# A nanobody against a barrier-to-autointegration factor-like protein

The starting design is a 122-residue nanobody (VHH) that lies across a helical face of a barrier-to-autointegration factor-like protein from Amblyomma. Every structure and binding outcome here is a computational prediction, not a measurement.

Target, possibly one domain of the protein: MWRGAGGSNGSERHHSLGAVAERGSSRSHRVPCKYPCLEKPAMSTTSEKHRNFVSEPMGDKDVTDIAGIDGDLGTRMKDKGFDKAYIVVGKFLVTGRNRDEFIPWLKDVGGANDEQAEACFQCLNEYCREFC

Starting nanobody: EVQLQASGGGFVQPGGSLRLSCAASGADFRTVGSGWFRQAPGKEREFVSAILRGSKILHYYADSVKGRFTISRDNSKNTVYLQMNSLRAEDTATYYCAWVIFNPSQTAYRYWGQGTQVTVSS

Here is the predicted structure of the unmutated complex.
């Protein structure tokens, strides 16, 4: 399948882990709702950014056009050589579209949190279903 | 269609060195990344090394080979190399190269080469 129809997955190993992220301190807002509040289930999480990215060939789009990569994360990734979306797609492909390779790398290279990394992975996976 | 030819495998004693090469041929294309994977009998294929061409040239290595293996690329020959030094018995495997290219529409493809056997034994 990798020759225009996709391919087999590569190695599952993860390496060069850089930093241990600090976890466990997040503030929840504890403002009681004066009116009945509907707790929505987790929305279908496909963002507009996700939909826009997967809808057409990426061309020379900026790294921040990928879902999950905001301006701060994008700046850190550019400092490491990942200024264009196609380079991130290249990393995704050259390591096998493997979640266990990609997500730890994204956390290490740019300090992505779990939500950002998952959003980015899903975006690239869907993009490549059509254009890889 | 891109064709990949991996070569340079062989039989070597522990502590020895080998240099693998993988030449890409076919239609003109823009290469974003190239890399090496390996598979020993009865094991899953595992990542070894990759080189990416972003705004910088980026090199990646599996922990098991870091410091012993060096990946490089010769753009004029469309060839990626893996210099393997201080080889160990656990490096015995079939080595596969992979290339990631873009065509004019920025559609990305990953191609696999034929494997080349590396055997490290006393």
């Amino acid at each position: 399948m990798w020759r225009g129809a996709g391919g087999s997955n590569g190695s599952e190993r993860h390496h060069s882990l850089g930093a241990v992220a600090e976890r466990g301190s997040s503030r929840s807002h504890r403002v009681p709702c004066k009116y009945p509040c509907l707790e929505k289930p987790a929305m279908s999480t496909t963002s507009e950014k996700h939909r826009n990215f997967v809808s057409e060939p990426m061309g020379d789009k900026d790294v921040t056009d990928i879902a999950g990569i905001d301006g701060d994360l994008g700046t850190r990734m550019k400092d490491k050589g990942f200024d264009k979306a196609y380079i991130v797609v290249g990393k995704f492909l050259v390591t096998g579209r493997n979640r266990d390779e990609f997500i730890p790398w994204l956390k290490d290279v740019g300090g992505a949190n779990d939500e950002q990394a998952e959003a980015c992975f899903q975006c690239l996976n869907e993009y490549c279903r059509e254009f890889c | 269609e891109v064709q990949l030819q991996a070569s340079g495998g062989g039989f070597v004693q522990p502590g020895g060195s080998l240099r693998l090469s993988c030449a890409a041929s076919g239609a003109d294309f823009r290469t974003v990344g190239s890399g090496w994977f390996r598979q020993a009998p009865g094991k899953e294929r595992e990542f070894v090394s990759a080189i990416l061409r972003g705004s910088k040239i980026l090199h990646y290595y599996a922990d098991s080979v870091k410091g012993r293996f060096t990946i490089s690329r010769d753009n004029s020959k469309n060839t990626v190399y893996l210099q393997m030094n201080s080889l160990r018995a656990e490096d015995t495997a079939t080595y596969y190269c992979a290339w990631v290219i873009f065509n004019p529409s920025q559609t990305a493809y990953r191609y696999w080469g034929q494997g080349t056997q590396v055997t490290v034994s006393s």

Residues are numbered sequentially along each chain, without an antibody numbering scheme.

The binder's framework residues F37 and F47, together with A50 and V100, cover the target's L93, V94 and T95. In CDR2, L52 and L58 meet the target's F82, while S55 and K56 hydrogen-bond to the target backbone at G81 and D79. The binder's Y60 bonds to the target's W105. CDR1 rests against the target's Y86, with R30 forming a salt bridge to the target's D60, and CDR3 reaches target residues M58, G59 and F131.

Each round mutates the current lead, the best design so far, and is judged against it.

## Around the target's central helical face

Round 1 tests G35->Y + R110->K, which is expected to hurt binding. The tyrosine presses on the target's V94, which glycine only grazed, and the lysine loses arginine's hydrogen bond to the backbone of the target's L93. The binder moves, and its F37 and A50 come away from V94. The bulky ring may act as a wedge, although the two mutations cannot be judged separately.

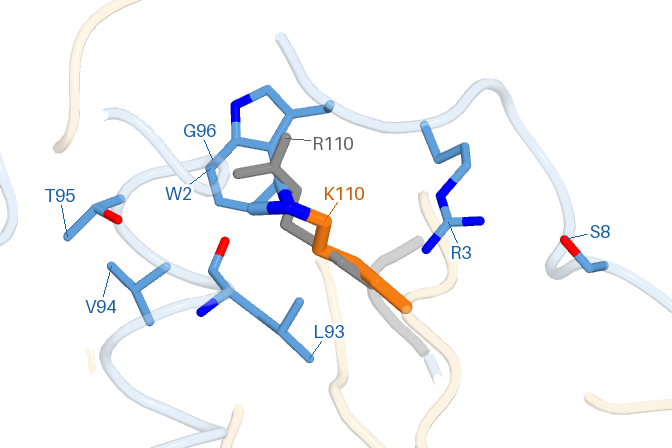
R110->K near the target's L93, V94 and T95, with the old side chain in gray, the new one in orange and target residues in blue. The close-ups each come from a single predicted structure, whose polar contacts are dashed; a bond that most other predictions lack is treated as absent in the text.

In round 2, L52->V is expected to help. Leucine in this CDR2 position touches the target's F82, K91 and V94, whereas valine keeps only K91. The binder's V32 trades the target's I87 for G90, its F102 gains G59, and its R30 loses the salt bridge. A shorter side chain may let the neighboring loops settle more comfortably. V52 enters the lead.

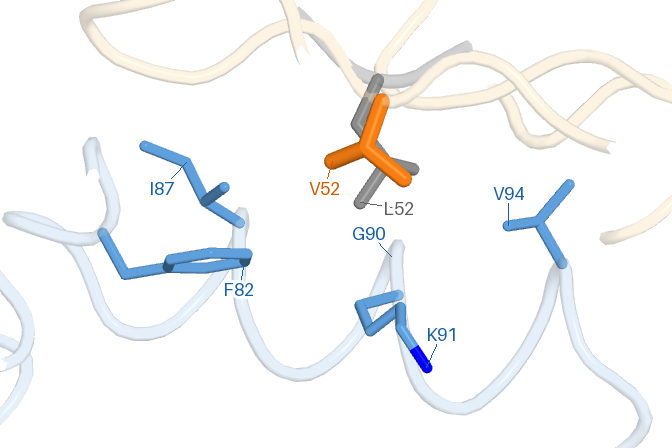
L52->V among the target's F82, I87, G90, K91 and V94.

Round 3 brings Y109->K in CDR3, and it is expected to help greatly. Tyrosine only brushes the target's C132, and lysine only brushes its L93. The binder's neighboring R110 now lies against L93, but the contacts do not account for so large a gain. K109 is carried forward.

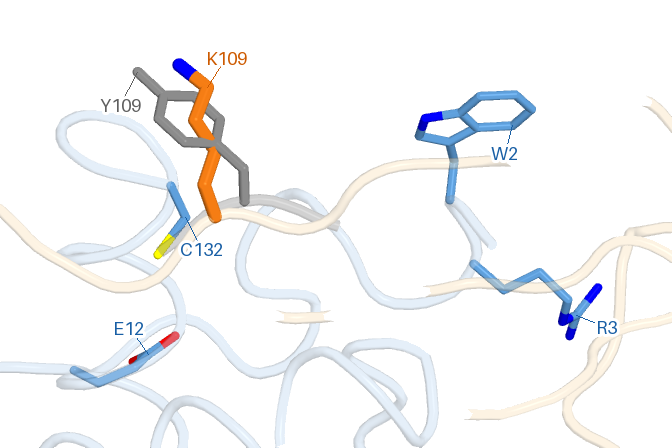
Y109->K with the target's W2, R3, E12 and C132.

V32->L + R110->V, in round 4, is expected to hurt. Leucine meets the same target residues as the valine it replaces, Y86 and G90. V110 stays against the target's L93 but cannot make arginine's hydrogen bond, and the binder changes position. Extra bulk in CDR1 or the shortened CDR3 side chain could be responsible, and the lead takes neither.

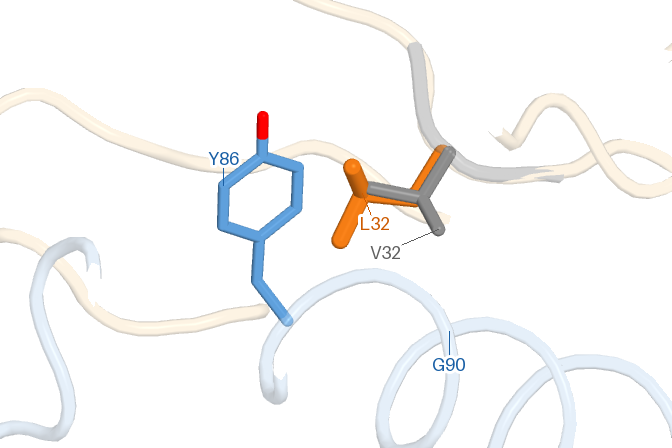
V32->L beside the target's Y86 and G90, with the old binder laid onto the new pose.

## The loops beside Y86 and I87

Round 5 makes G54->A, with little change expected. The added methyl group turns a glancing contact with the target's G81 into a firmer one. However, the binder shifts, and its K56 loses both G81 and the hydrogen bond to the target's D79. Gain and loss plausibly cancel, and glycine stays.

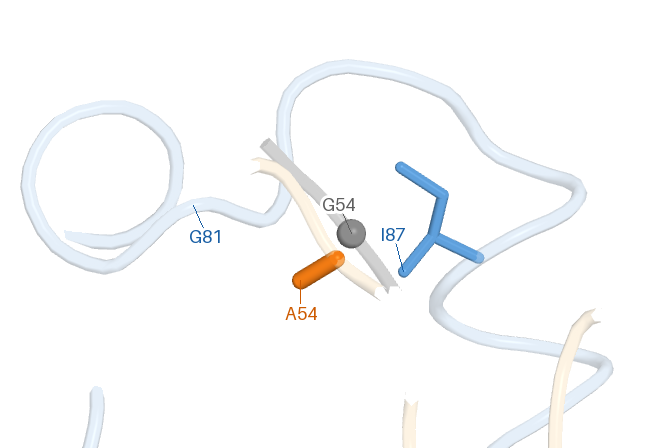
G54->A near the target's G81 and I87.

The pair in round 6, G33->D + R53->Y, is expected to hurt badly. In the lead, G33 skims the target's V94 and R53 skims its I87. The mutant cannot be placed on the target with any certainty, so its contacts are unknown. Burying a carboxylate beside a hydrophobic valine would be costly, but the tyrosine may also contribute.

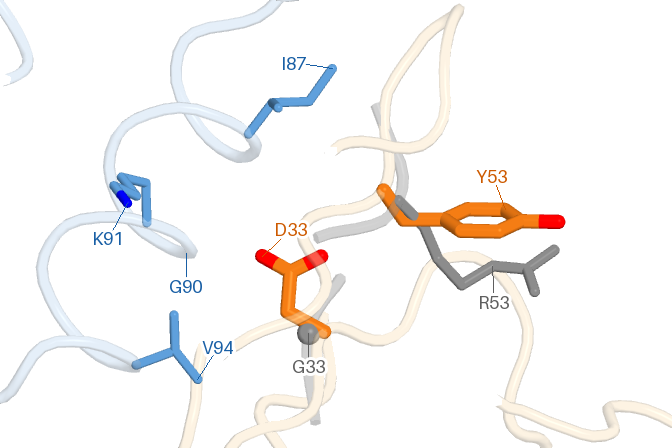
G33->D + R53->Y with the target's I87, G90, K91 and V94.

For round 7 the mutations are S34->M + R53->V, and together they are expected to help. Like the residues they replace, M34 and V53 make only faint contact with the target's V94 and I87, respectively. The binder's V52 gains the target's F82. The new hydrophobic side chains might steady the loops, though the contacts explain little. Both join the lead.

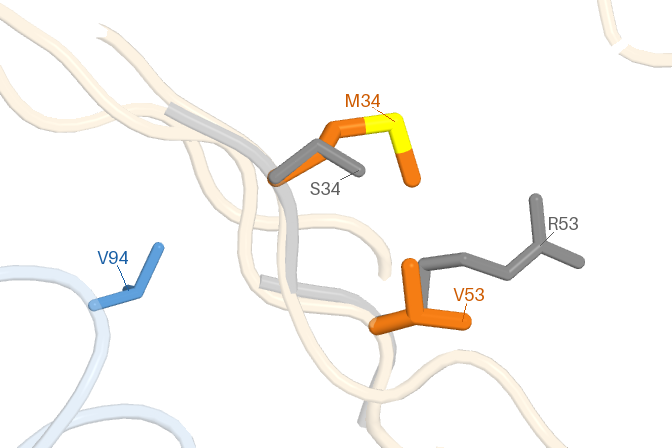
S34->M + R53->V with the target's V94.

Round 8, V53->I + F102->V, is expected to make little difference. Isoleucine remains at the fringe of the target's I87. V102 keeps the target's Y86 but gives up M58 and G59, and the binder's R110 loses its close fit against the target's L93. The full reach of the phenyl ring therefore seems dispensable, at least in this pairing. The lead is unchanged.

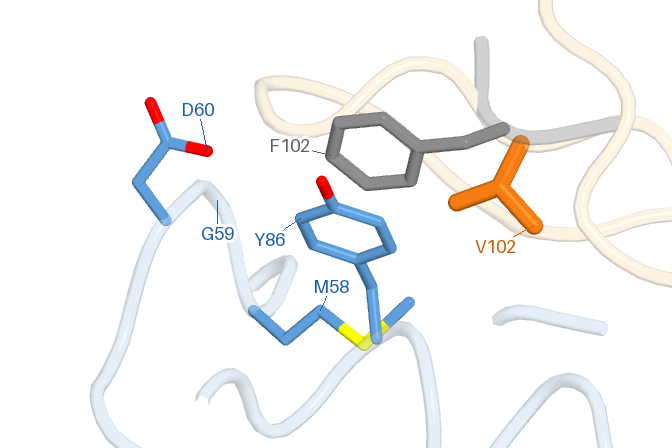
F102->V beside the target's M58, G59, D60 and Y86.

## CDR3 along M58, L93 and F131

Round 9 introduces A108->V + R110->L, which is expected to help. Alanine at this stage only skirts a hydrophobic patch formed by the target's M58, V89 and L93, and valine settles against it. Leucine keeps contact with L93 without arginine's hydrogen bond. The binder's F47 gains the target's V94, while its V52 loses F82. Better nonpolar coverage is a likely explanation, though the credit belongs to the pair, and both are kept.

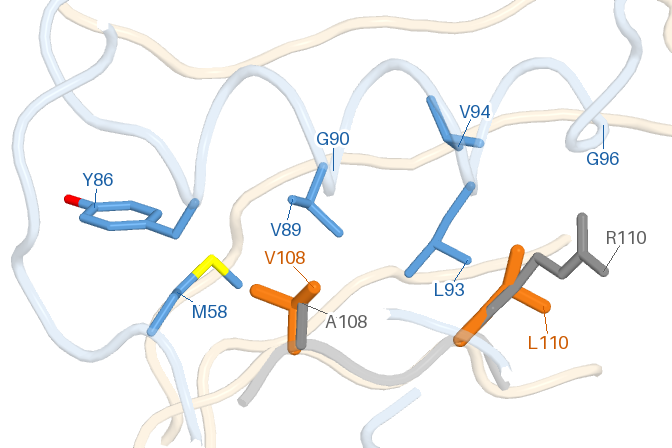
A108->V + R110->L by the target's M58, V89, L93 and V94.

With Q106->A in round 10, binding is expected to stay much the same. The hydrogen bond from this position to the target's G59 runs between backbones, so alanine preserves it. Next door, the binder's T107 exchanges its bond to the target's Y127 for contact with P57. The lead retains glutamine.

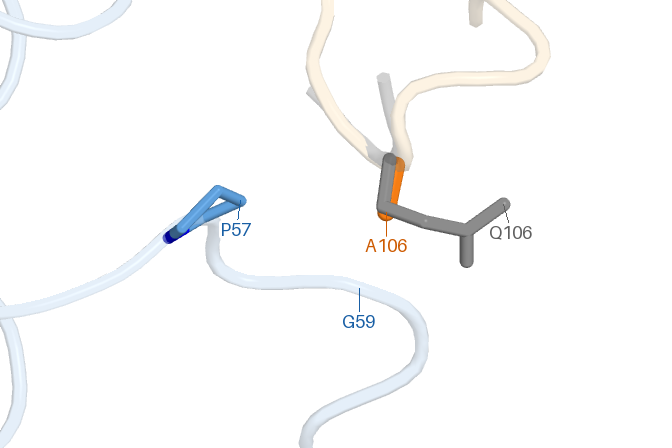
Q106->A near the target's P57 and G59.

T107->S + L110->D follows in round 11 and is expected to hurt severely. Serine keeps the hydrogen bond to the target's Y127 but loses threonine's contact with F131 and the bond to its backbone. Aspartate forms a salt bridge with the target's R97, yet also places a charge against L93, and the binder's F47 lets go of the target's V94. Either mutation could be costly, and the new salt bridge does not rescue the pair.

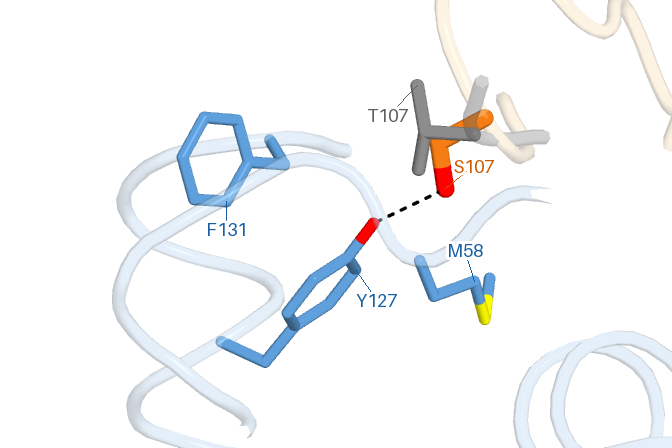
T107->S with the target's M58, Y127 and F131.

Round 12 tries Q106->G, and no real change is expected. Glycine keeps the backbone bond to the target's G59 and adds another to M58, while the binder's T107 again trades Y127 for P57. Together with the alanine result, this suggests that position 106 contributes mainly through its backbone. The lead stays as it is.

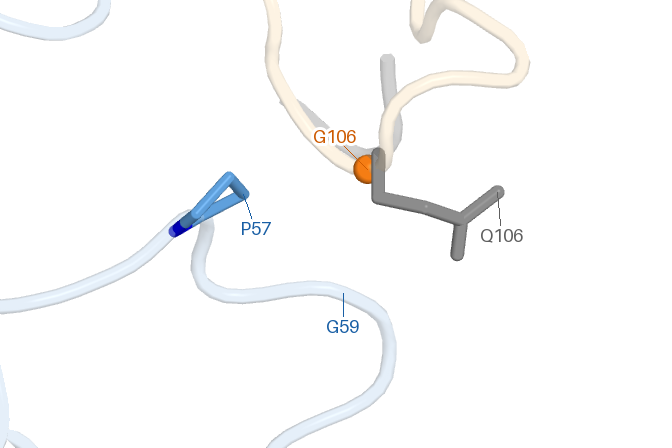
Q106->G near the target's P57 and G59.

## The rim at Y86 and F82

In round 13, R30->K is expected to be roughly neutral. The lead's arginine by now only grazes the target's Y86, whereas lysine lies against it and forms a hydrogen bond. Such a bond at the rim probably gains little because it competes with water. Arginine remains.

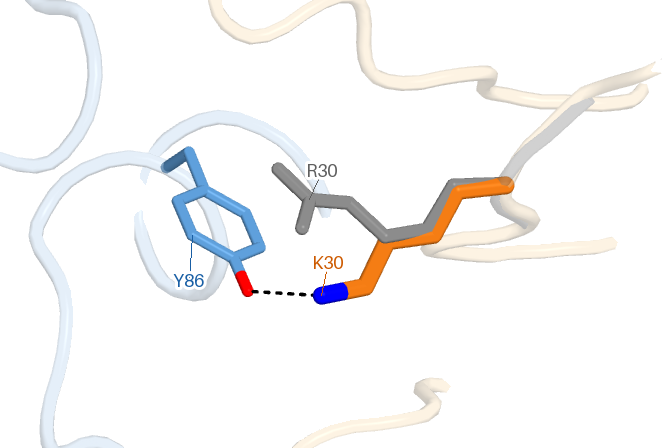
R30->K beside the target's Y86, with the old binder laid onto the new pose.

Round 14 combines L58->M + F102->L and is expected neither to help nor to hurt. The binder's new methionine keeps the target's F82 and extends to G81. L102 holds the target's Y86 but loses G59, which the binder's Q106 now lies against. As in round 8, a smaller hydrophobic residue at 102 appears adequate. Neither mutation is adopted.

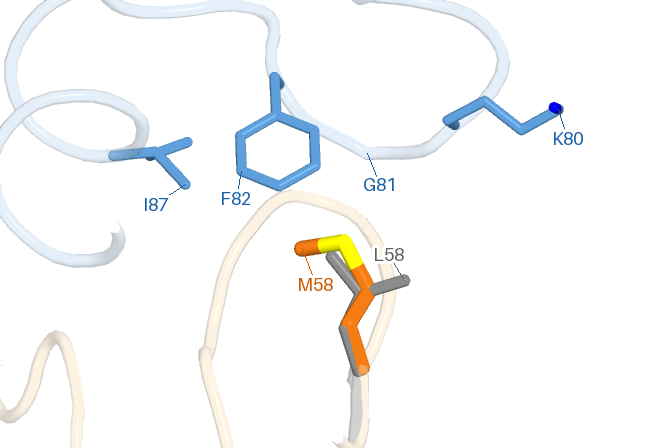
The binder's L58->M near the target's K80, G81, F82 and I87.

## The surface over V94

G35->L, in round 15, is expected to hurt substantially. Leucine bears on the target's V94, which glycine scarcely reached, and the binder is displaced. Its F37 loses the target's T95 and G96, and its F47 loses V94. A restored salt bridge from the binder's R30 to the target's D60 does not compensate. This single mutation echoes the tyrosine of round 1, suggesting that glycine leaves room the target needs.

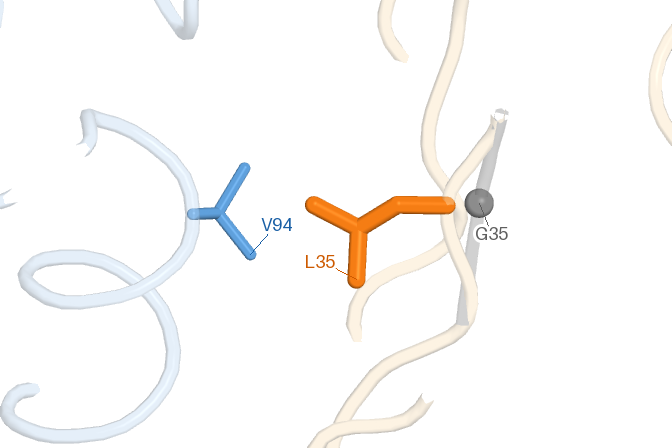
G35->L against the target's V94, with the old binder laid onto the new pose.

Round 16 tests V100->L, which is expected to hurt a great deal. Valine sits on the target's L93 and V94, but leucine meets G90 instead, and the binder moves. CDR2 gains contacts at the target's Y86 and I87, while the binder's F37 and F47 both leave T95. The longer side chain seems not to fit the space valine occupies.

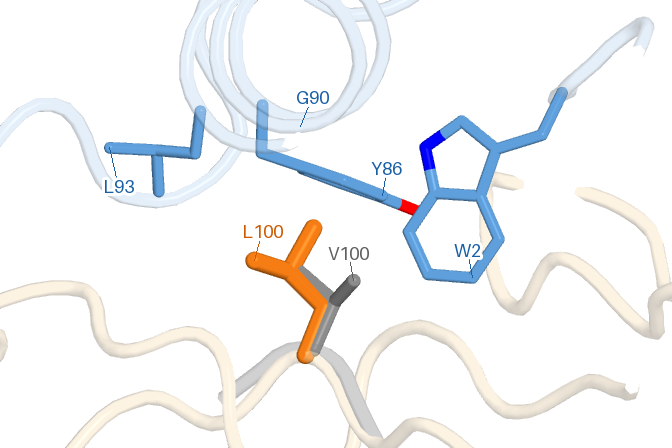
V100->L near the target's Y86, G90 and L93, with the old binder laid onto the new pose.

In round 17, V100->I is expected to hurt heavily. Isoleucine preserves valine's branching and its contacts with the target's L93 and V94, and adds G90. Even so, the binder's F37 and F47 again lose the target's T95, and F37 loses G96. One extra carbon appears enough to lift the framework away, so the lead keeps valine.

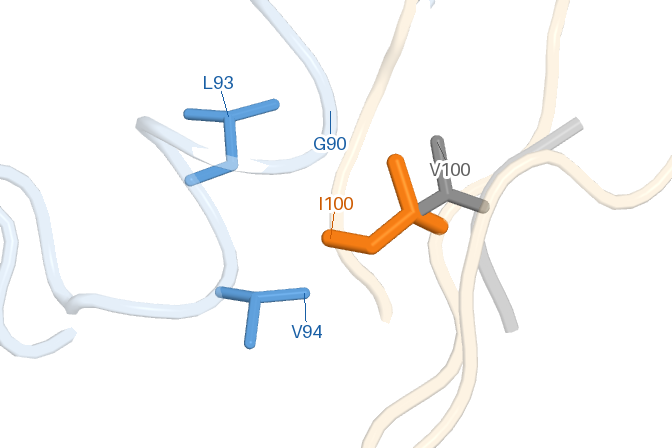
V100->I against the target's G90, L93 and V94.

## What the target asks of a binder

The best design is the lead from round 9, carrying S34->M + L52->V + R53->V + A108->V + Y109->K + R110->L. It is predicted to bind far better than the starting nanobody, and its interface is modelled with confidence.

Final nanobody: EVQLQASGGGFVQPGGSLRLSCAASGADFRTVGMGWFRQAPGKEREFVSAIVVGSKILHYYADSVKGRFTISRDNSKNTVYLQMNSLRAEDTATYYCAWVIFNPSQTVKLYWGQGTQVTVSS

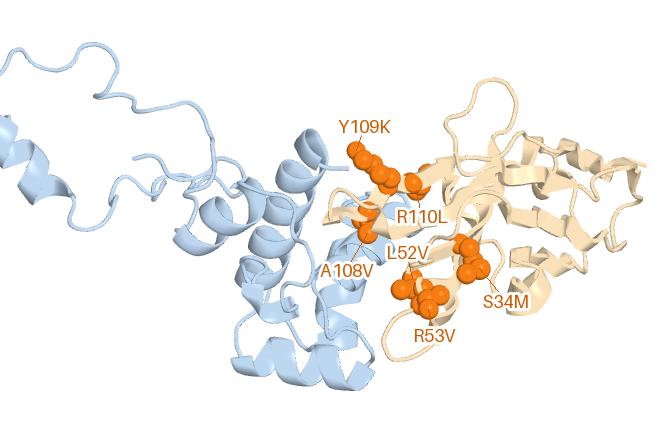
The final complex, with the target in pale blue, the binder in pale orange and side chains that differ from the start as orange spheres.

The predictions favor a closely fitted hydrophobic surface over the target's L93, V94 and T95. On the binder, this means phenylalanines at 37 and 47, alanine at 50, glycine at 35 and valine at 100. Valine is preferred to leucine at 52, facing the target's K91. In CDR3, V108 and L110 together cover the target's M58, V89 and L93. Lysine is strongly favored over tyrosine at 109, and M34 with V53 is favored as a pair, in both cases for unclear reasons.

Around this core, the final model has hydrogen bonds from the binder's S55, K56, Y60 and T107 to the target's G81, D79, W105 and Y127, respectively, with T107 also holding F131. Binder positions 30, 54, 58, 102 and 106 accept the substitutions tried with little predicted effect.

Above all, the predictions argue against added bulk at 35 or 100, where larger side chains cost the framework contacts around the target's V94 and T95. Aspartate next to the hydrophobic core is also suspect, although it was tested only alongside other mutations.